The target is cobalamin biosynthesis protein CbiX from Chloroflexota.

Target sequence: MLIGHGSLKSASGGAMIRLAARLREQGVAPVAEAGFLNYSRPTLTEAIEKCVGLGVERLFVQPYFLIDGVYVQSDLAGEIAGHVARWPGVHFVTGRSFGDHRLMSAIALERVRAVDPSLGWARKEAALLLMAHGTPDAAANAPLQRIAGQLVVTSDYCRVTVAYLDCNVPTIPAAIDDLVAQGATRLVALPYFLHKGRHVQDDLPRLLALARQRHPDMEITEAAELGYDLRLAELIAERAGEMGM

Starting minibinder sequence: LKFENTEEFLERADEFLEEAARDEDYRNVPQAVVHDYANFAIDQSDFDDSEEDIAEGKALISSLWDQSLKLTTFDEAVALIRRNARELAAASQ

Predicted structure:
Amino acid sequence: MLIGHGSLKSASGGAMIRLAARLREQGVAPVAEAGFLNYSRPTLTEAIEKCVGLGVERLFVQPYFLIDGVYVQSDLAGEIAGHVARWPGVHFVTGRSFGDHRLMSAIALERVRAVDPSLGWARKEAALLLMAHGTPDAAANAPLQRIAGQLVVTSDYCRVTVAYLDCNVPTIPAAIDDLVAQGATRLVALPYFLHKGRHVQDDLPRLLALARQRHPDMEITEAAELGYDLRLAELIAERAGEMGM
Amino acid sequence: LKFENTEEFLERADEFLEEAARDEDYRNVPQAVVHDYANFAIDQSDFDDSEEDIAEGKALISSLWDQSLKLTTFDEAVALIRRNARELAAASQ
Repeated sequence: MLIGHGSLKSASGGAMIRLAARLREQGVAPVAEAGFLNYSRPTLTEAIEKCVGLGVERLFVQPYFLIDGVYVQSDLAGEIAGHVARWPGVHFVTGRSFGDHRLMSAIALERVRAVDPSLGWARKEAALLLMAHGTPDAAANAPLQRIAGQLVVTSDYCRVTVAYLDCNVPTIPAAIDDLVAQGATRLVALPYFLHKGRHVQDDLPRLLALARQRHPDMEITEAAELGYDLRLAELIAERAGEMGM
Repeated sequence: LKFENTEEFLERADEFLEEAARDEDYRNVPQAVVHDYANFAIDQSDFDDSEEDIAEGKALISSLWDQSLKLTTFDEAVALIRRNARELAAASQ
């Protein structure tokens, strides 16, 4: 089972519904459902009731999140505990966030390749910026630094840097300024987000536009966000297999 | 829901559907496209975070989800979405 936050305004839940359908189609899981904690349908309760009604004895819960931030650590855990108590005959296994799984790096690389097929080769002044949301628990960002490290190995960018929209340092504007001070003349900026929400549509392009004004000689290209990708279904299947599902 | 420009909303809804039609997984899972349309419509509106707007947004999401459960094809989802978009635009006057 996939579980996500839910939203009134952000069109993010369709990816989870599509992944659940893909997992059923591929025969990875005969029962696969998406559930949402807030606003969106089906609710977590509706999704669990459907799975239980189909006779599952074990339920693998995959958080649809990049990192194990505060929301995953507290809000999700609290919701799952209530359902564990309600259905004592069902064994719940909660997986970790996507984190630094090798397939996350592969997805990111493909988004970069779509706007820079050279992947930085022969360009000592080329840099790659991963633009993440940030989280109050800064330690939860550690997988992002490991993803950046994987991308250094698989590309020819001289620098791969993680920067944050909120909560953490470096901020996206500060990271860009620092890369220019280090000699970068080309930048590929990758929105490290699972969906094209307001931050991806508005905030990130605004920050990049301001950076272009500050650095008119800098070539700044924005890649598409991580978004929906079939490799997320492969990732989920591997995680479920590790838990004996 | 209130829209600053209902004609623009209808045009953007058609653009949403055109983009969705290019995605094989959307075409094969009509519930997913209806799910995301509900969020899109709320995002295109003059939605504020009042209790009344939140309740209206939740009602739209729930109503569209319930209707989507009957769908078997992408074309049915397109018809549902276009009908809903026209209803929302008309109600916004």

Every structure and binding outcome here is a computed prediction, with no experiment behind it.

## Round 1: D23T, H35N, D66H

The binder's D23 and D66 form salt bridges with target R18 and R41, while its H35 rests against target G13, I17 and F36 and hydrogen-bonds to the R41 backbone. Are D23T, H35N and D66H together predicted to help or hurt?

Result: They hurt badly. The variant cannot be placed reliably on the target, so its contacts are unknown. Losing both acids and the histidine ring may remove too much support at once.

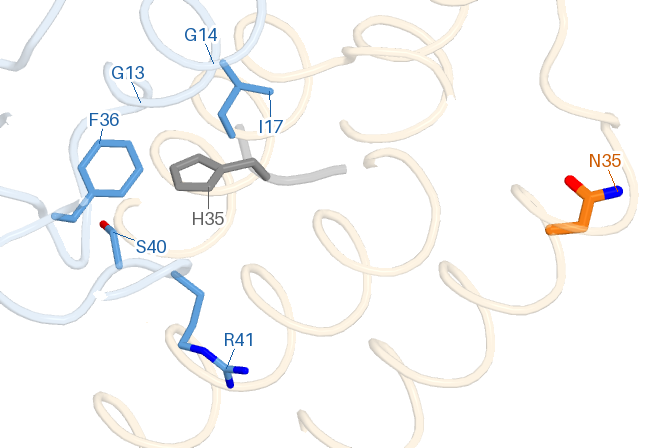
H35N laid onto the starting pose, with the old side chain gray, the new one orange and target residues, including I17, F36 and R41, blue. Each close-up shows one of several predicted models, with close polar atoms joined by dashes; the text follows the consensus of the predictions, so the two can differ.

## Round 2: N39E

Binder N39, in helix 3, lies along the target loop from L8 to A11 and hydrogen-bonds to the S7 and L8 backbone. What does N39E do to predicted affinity?

Result: Predicted affinity increases, making this the current lead. E39 keeps touching target L8 and bonds to the A11 backbone, while binder D25 gains a salt bridge to target R18. Glutamate's reach and charge may suit the loop's backbone NH groups.

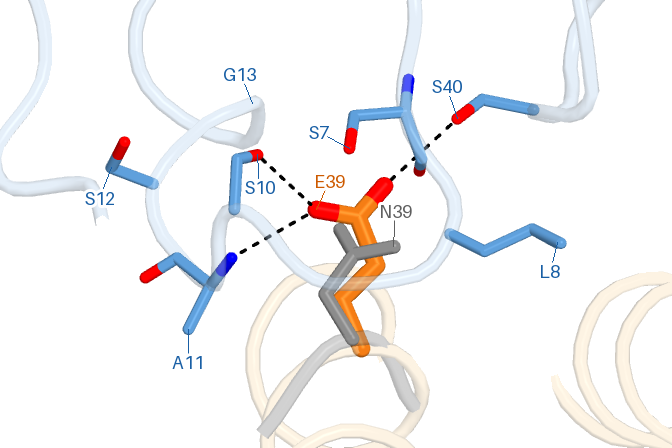
N39E beside target S7, L8, S10 and A11.

## Round 3: Q31M, I42M, D66N

Binder Q31 grazes target I17, I42 leans on target L8, and D66 pairs with target R41. Do Q31M, I42M and D66N strengthen, weaken or preserve modelled binding?

Result: They weaken it greatly, by this estimate. No dependable pose emerges. As in round 1, the charge at 66 is gone, which makes it a suspect, but neither round isolates it.

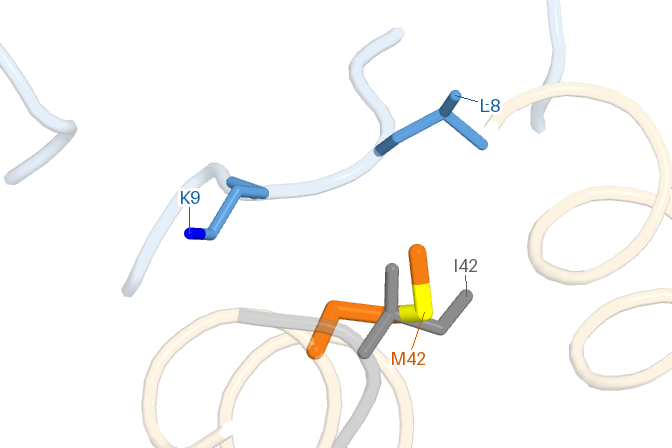
I42M beside target L8 and K9.

## Round 4: D36Q, G57V

Binder D36, in helix 3, touches target A11 and hydrogen-bonds to the G14 backbone. G57, in helix 4, just brushes target L8. Would you expect D36Q with G57V to loosen the binder's hold?

Result: Yes, the predicted hold loosens sharply. V57 meets target L8, and Q36 touches G14 without the hydrogen bond. A short acid may fit better at the start of that target helix, or valine may crowd the space glycine leaves.

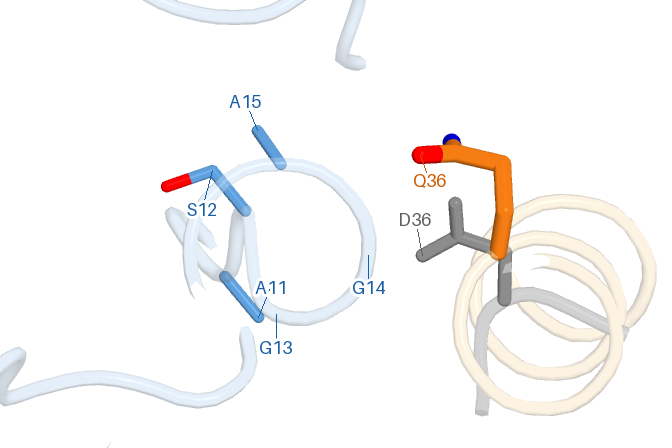
D36Q near target A11, G13 and G14.

## Round 5: D23Y, Q31V, F40Q

The binder's loop residue D23 pairs with target R18. In helix 3, Q31 skims target I17 and F40 has no lasting target contact. Is predicted binding enhanced by D23Y, Q31V and F40Q?

Result: No, it is greatly diminished. Y23 hardly reaches R18, and binder V29 loses target R18 and A21, while V31 and Q40 add nothing. The missing salt bridge is a plausible cause, though removing F40 could also unsettle the binder's fold.

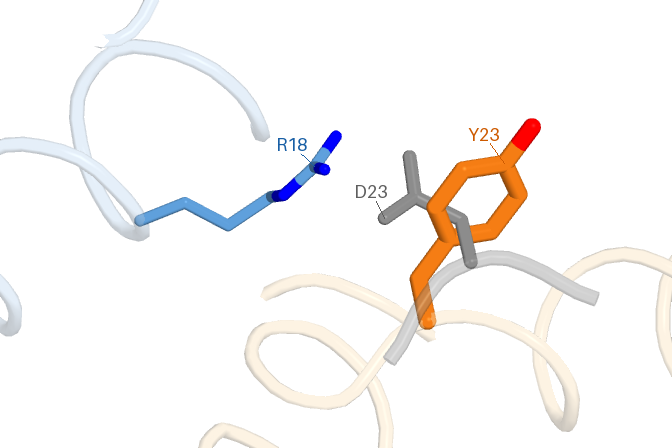
D23Y beside target R18.

## Round 6: E39Y, D43Q

Binder E39 contacts target L8 and the A11 backbone. A turn along, D43 touches target K9 and forms a salt bridge with R198. Are E39Y and D43Q positive, negative or null for predicted affinity?

Result: Strongly negative, most likely. Y39 spreads along the target loop and hydrogen-bonds to S40 and the S7 backbone, but Q43 only grazes target Q201. The new contacts perhaps cannot repay the loss of acids near K9 and R198.

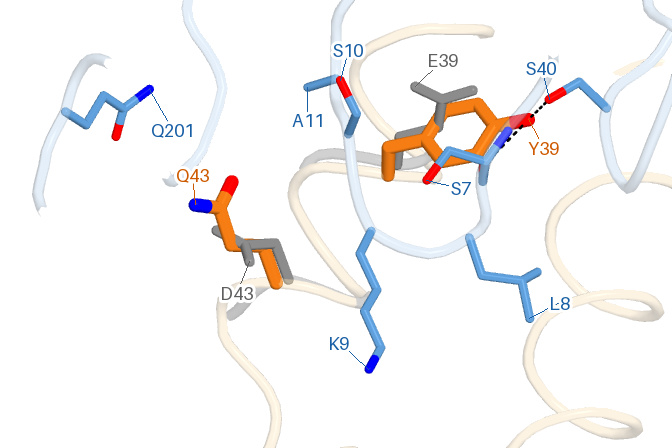
E39Y and D43Q with target S7 through A11, S40 and Q201.

## Round 7: K2S, A20P, K58M

Binder K58, in helix 4, lies against target Y39, while K2 and A20 make no consistent target contact. In the model, do K2S, A20P and K58M help or hurt?

Result: They help, and all three join N39E in the current lead. M58 still touches Y39, and S2 and P20 stay off the interface, so the contacts don't explain the gain. Methionine may be a better neighbor for the aromatic ring.

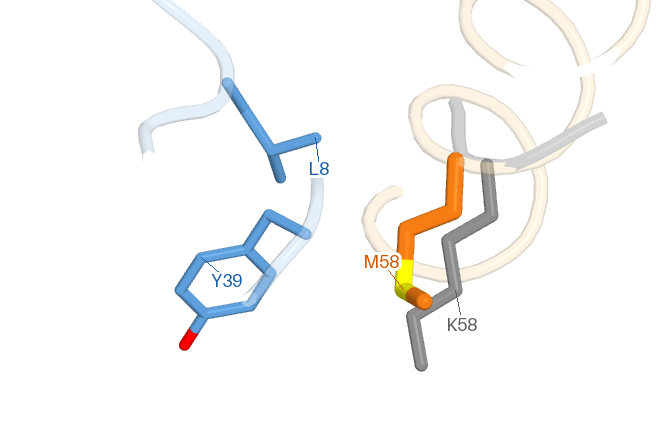
K58M beside target L8 and Y39.

## Round 8: F47Y, I54V

The binder's loop residue F47 covers target L8 and K9, and I54 in helix 4 also meets L8. How do F47Y and I54V affect computed affinity?

Result: There is no discernible effect, and neither is kept. Y47 retains the same partners, V54 only brushes target L8 and Y39, and binder D43 picks up its bridge to target R198. These conservative swaps seem tolerated, or their effects cancel.

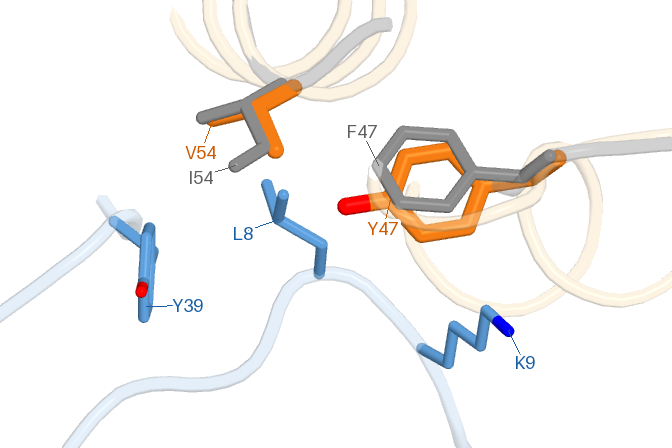
F47Y and I54V around target L8, K9 and Y39.

## Round 9: A32R, I42V

In the binder's helix 3, A32 nestles against target G14, I17 and R18, and I42 touches target L8 and K9. What is your estimate for binding with A32R and I42V?

Result: Much weaker, by this prediction. V42 keeps its partners, but R32 loses I17, and binder D23 loses its bridge to target R18. A bulky positive residue probably fits poorly in this snug spot beside another arginine.

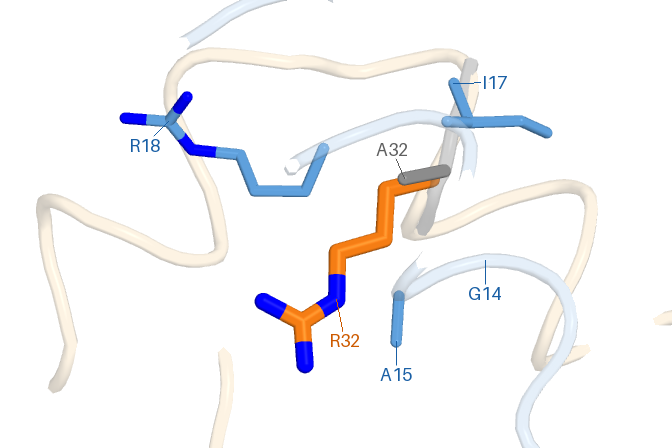
A32R against target G14, I17 and R18.

## Round 10: Y26Q

Binder Y26, in helix 2, rests against target R18. Should we expect Y26Q to loosen the grip?

Result: Yes, the modelled grip loosens. Q26 touches target R18 and Y228 and bonds to the R18 backbone. However, R18 trades its salt bridges with binder D23 and D25 for one with D36, and binder R22 nears the like-charged target R111. The ring may help hold R18 in place.

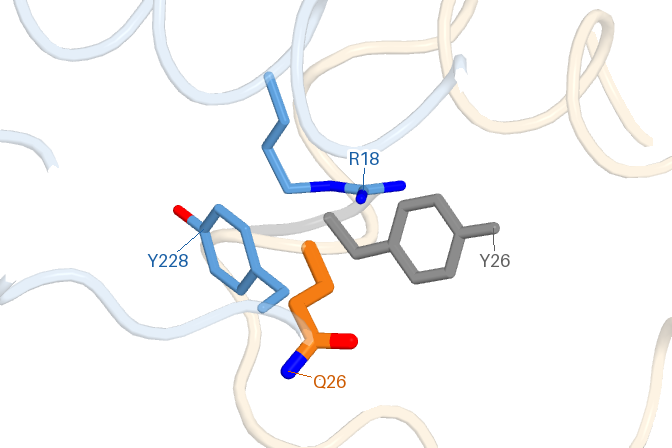
Y26Q beside target R18 and Y228.

## Round 11: D25P, E39N, F47M

Binder D25, in helix 2, bridges target R18 and R22 and hydrogen-bonds to Y228. E39 bonds to target S10 and A11, and F47 covers target L8 and K9. Do D25P, E39N and F47M enhance predicted binding?

Result: No, they diminish it. P25 keeps only a faint contact with target R22, N39 returns to the S7 and L8 backbone, and M47 touches just L8. Losing D25's polar network looks the likeliest cause.

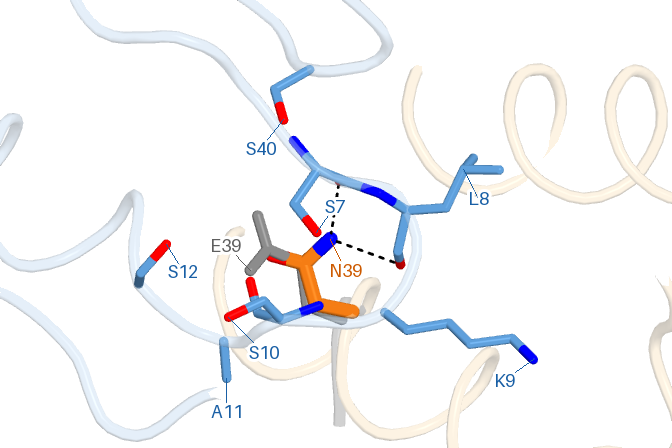
E39N along target S7 through S12.

## Round 12: H35F

Binder H35, in helix 3, sits among target G13, G14, I17 and F36 and hydrogen-bonds to the R41 backbone. How would you rate H35F for predicted affinity?

Result: Very negative, most likely. F35 touches target G13, I17 and R41 but cannot make the hydrogen bond, and binder D36 and E39 lose contacts too. The site appears to need histidine's compact, polar ring.

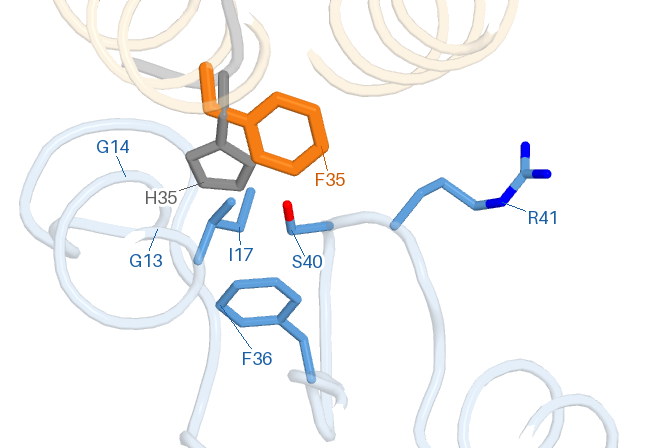
H35F among target G13, I17, F36 and R41.

## Round 13: E39N

Binder E39 touches target L8 and K9 and hydrogen-bonds to S10 and A11. Is E39N alone predicted to help or hurt?

Result: Neither, so E39 stays. N39 again bonds to the target's S7 and L8 backbone, apparently a fair substitute here, so glutamate's advantage in round 2 may depend on context. This also points to D25P or F47M as the trouble in round 11.

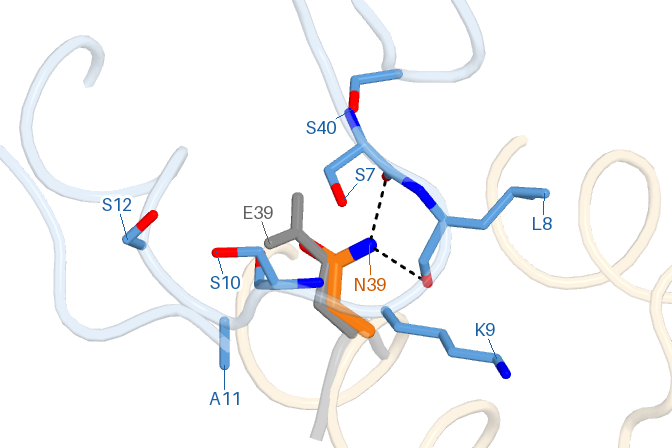
E39N with target S7, L8, S10 and A11.

## Round 14: I42P, W65F

Binder I42 contacts target L8 and K9, while W65, in helix 4, spans target I17, R41 and P42. What happens to computed affinity with I42P and W65F?

Result: It decreases steeply. The pose shifts, P42 loses touch with the target, and F65 meets only target S40. Proline may distort helix 3, and the smaller ring probably cannot fill tryptophan's place.

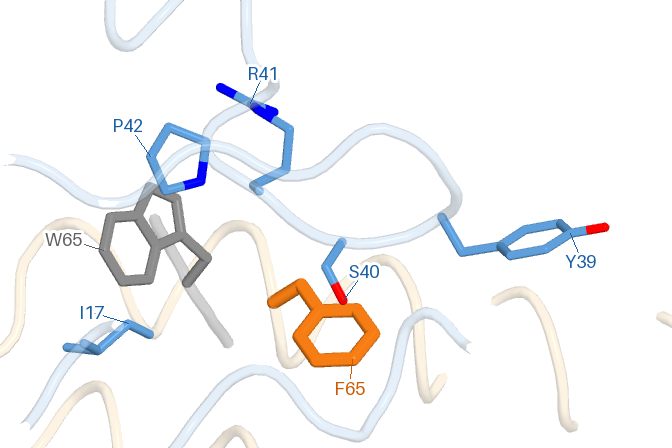
W65F near target I17, S40, R41 and P42.

## Round 15: F47E, I61M

Binder F47 lies over target L8 and K9, and I61, in helix 4, touches target L8 and S40. Would you estimate that F47E and I61M strengthen, weaken or preserve binding?

Result: They strengthen it, by this prediction, and both enter the current lead. E47 only grazes K9, while M61 reaches target R41. Binder H35 gains a hydrogen bond to target S40, D43 bridges to target R198, and M58 meets target L8. Flexible methionine may improve the seating, and glutamate may suit the positive surroundings, but their shares cannot be separated.

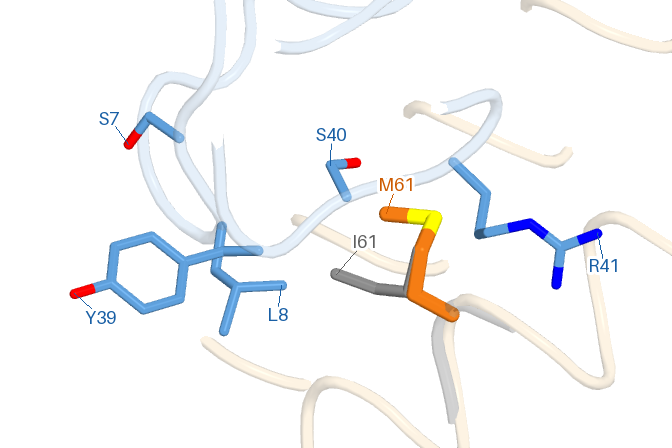
I61M among target L8, S40 and R41.

## Round 16: N28D, W65L

Binder N28, in helix 2, hydrogen-bonds to target R22, and W65 covers target I17, R41 and P42. Would you expect N28D and W65L to loosen the hold?

Result: Yes, the predicted hold is far looser. D28 forms a salt bridge with R22 but sits near the like-charged target E25. L65 touches only target L8, and binder M61 loses R41. Both repulsion and the loss of tryptophan's broad surface could contribute.

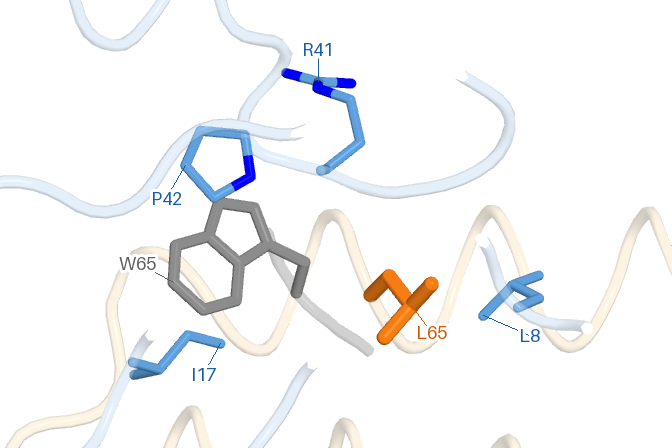
W65L with target L8, I17, R41 and P42.

## The final design

The best design comes from round 15. It carries K2S, A20P, N39E, F47E, K58M and I61M, and its confidently modelled interface is predicted to be far better than the starting one.

Final sequence: LSFENTEEFLERADEFLEEPARDEDYRNVPQAVVHDYAEFAIDQSDEDDSEEDIAEGMALMSSLWDQSLKLTTFDEAVALIRRNARELAAASQ

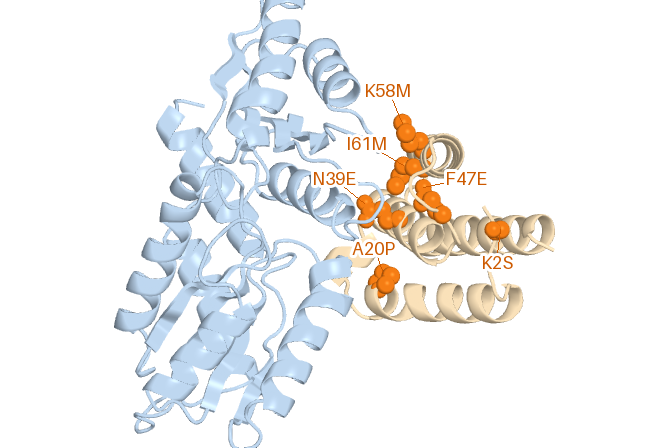
The final complex, with the target pale blue, the binder pale orange and side chains that differ from the start as orange spheres.

## What this target wants

The predictions favor acids facing the target's arginines: binder D23 and D25 at the R18 and R22 patch, D43 at R198, and D66 at R41. Every variant removing one fares worse, though always alongside other swaps.

Single swaps give the clearest support to the binder's aromatic Y26, against target R18, and its hydrogen-bonding H35. Nearby, the models favor a small residue at 32, aspartate at 36, and glutamate or asparagine at 39 to engage the target's backbone.

For nonpolar contact, they favor binder W65 across target I17, R41 and P42, isoleucine at 42, and methionines at 58 and 61. Position 47 seems more forgiving.

The predictions argue against phenylalanine at 35 and glutamine at 26. Less directly, they warn against a bulky positive residue at 32, proline at 25 or 42, an acid near target E25, and a smaller side chain at 65.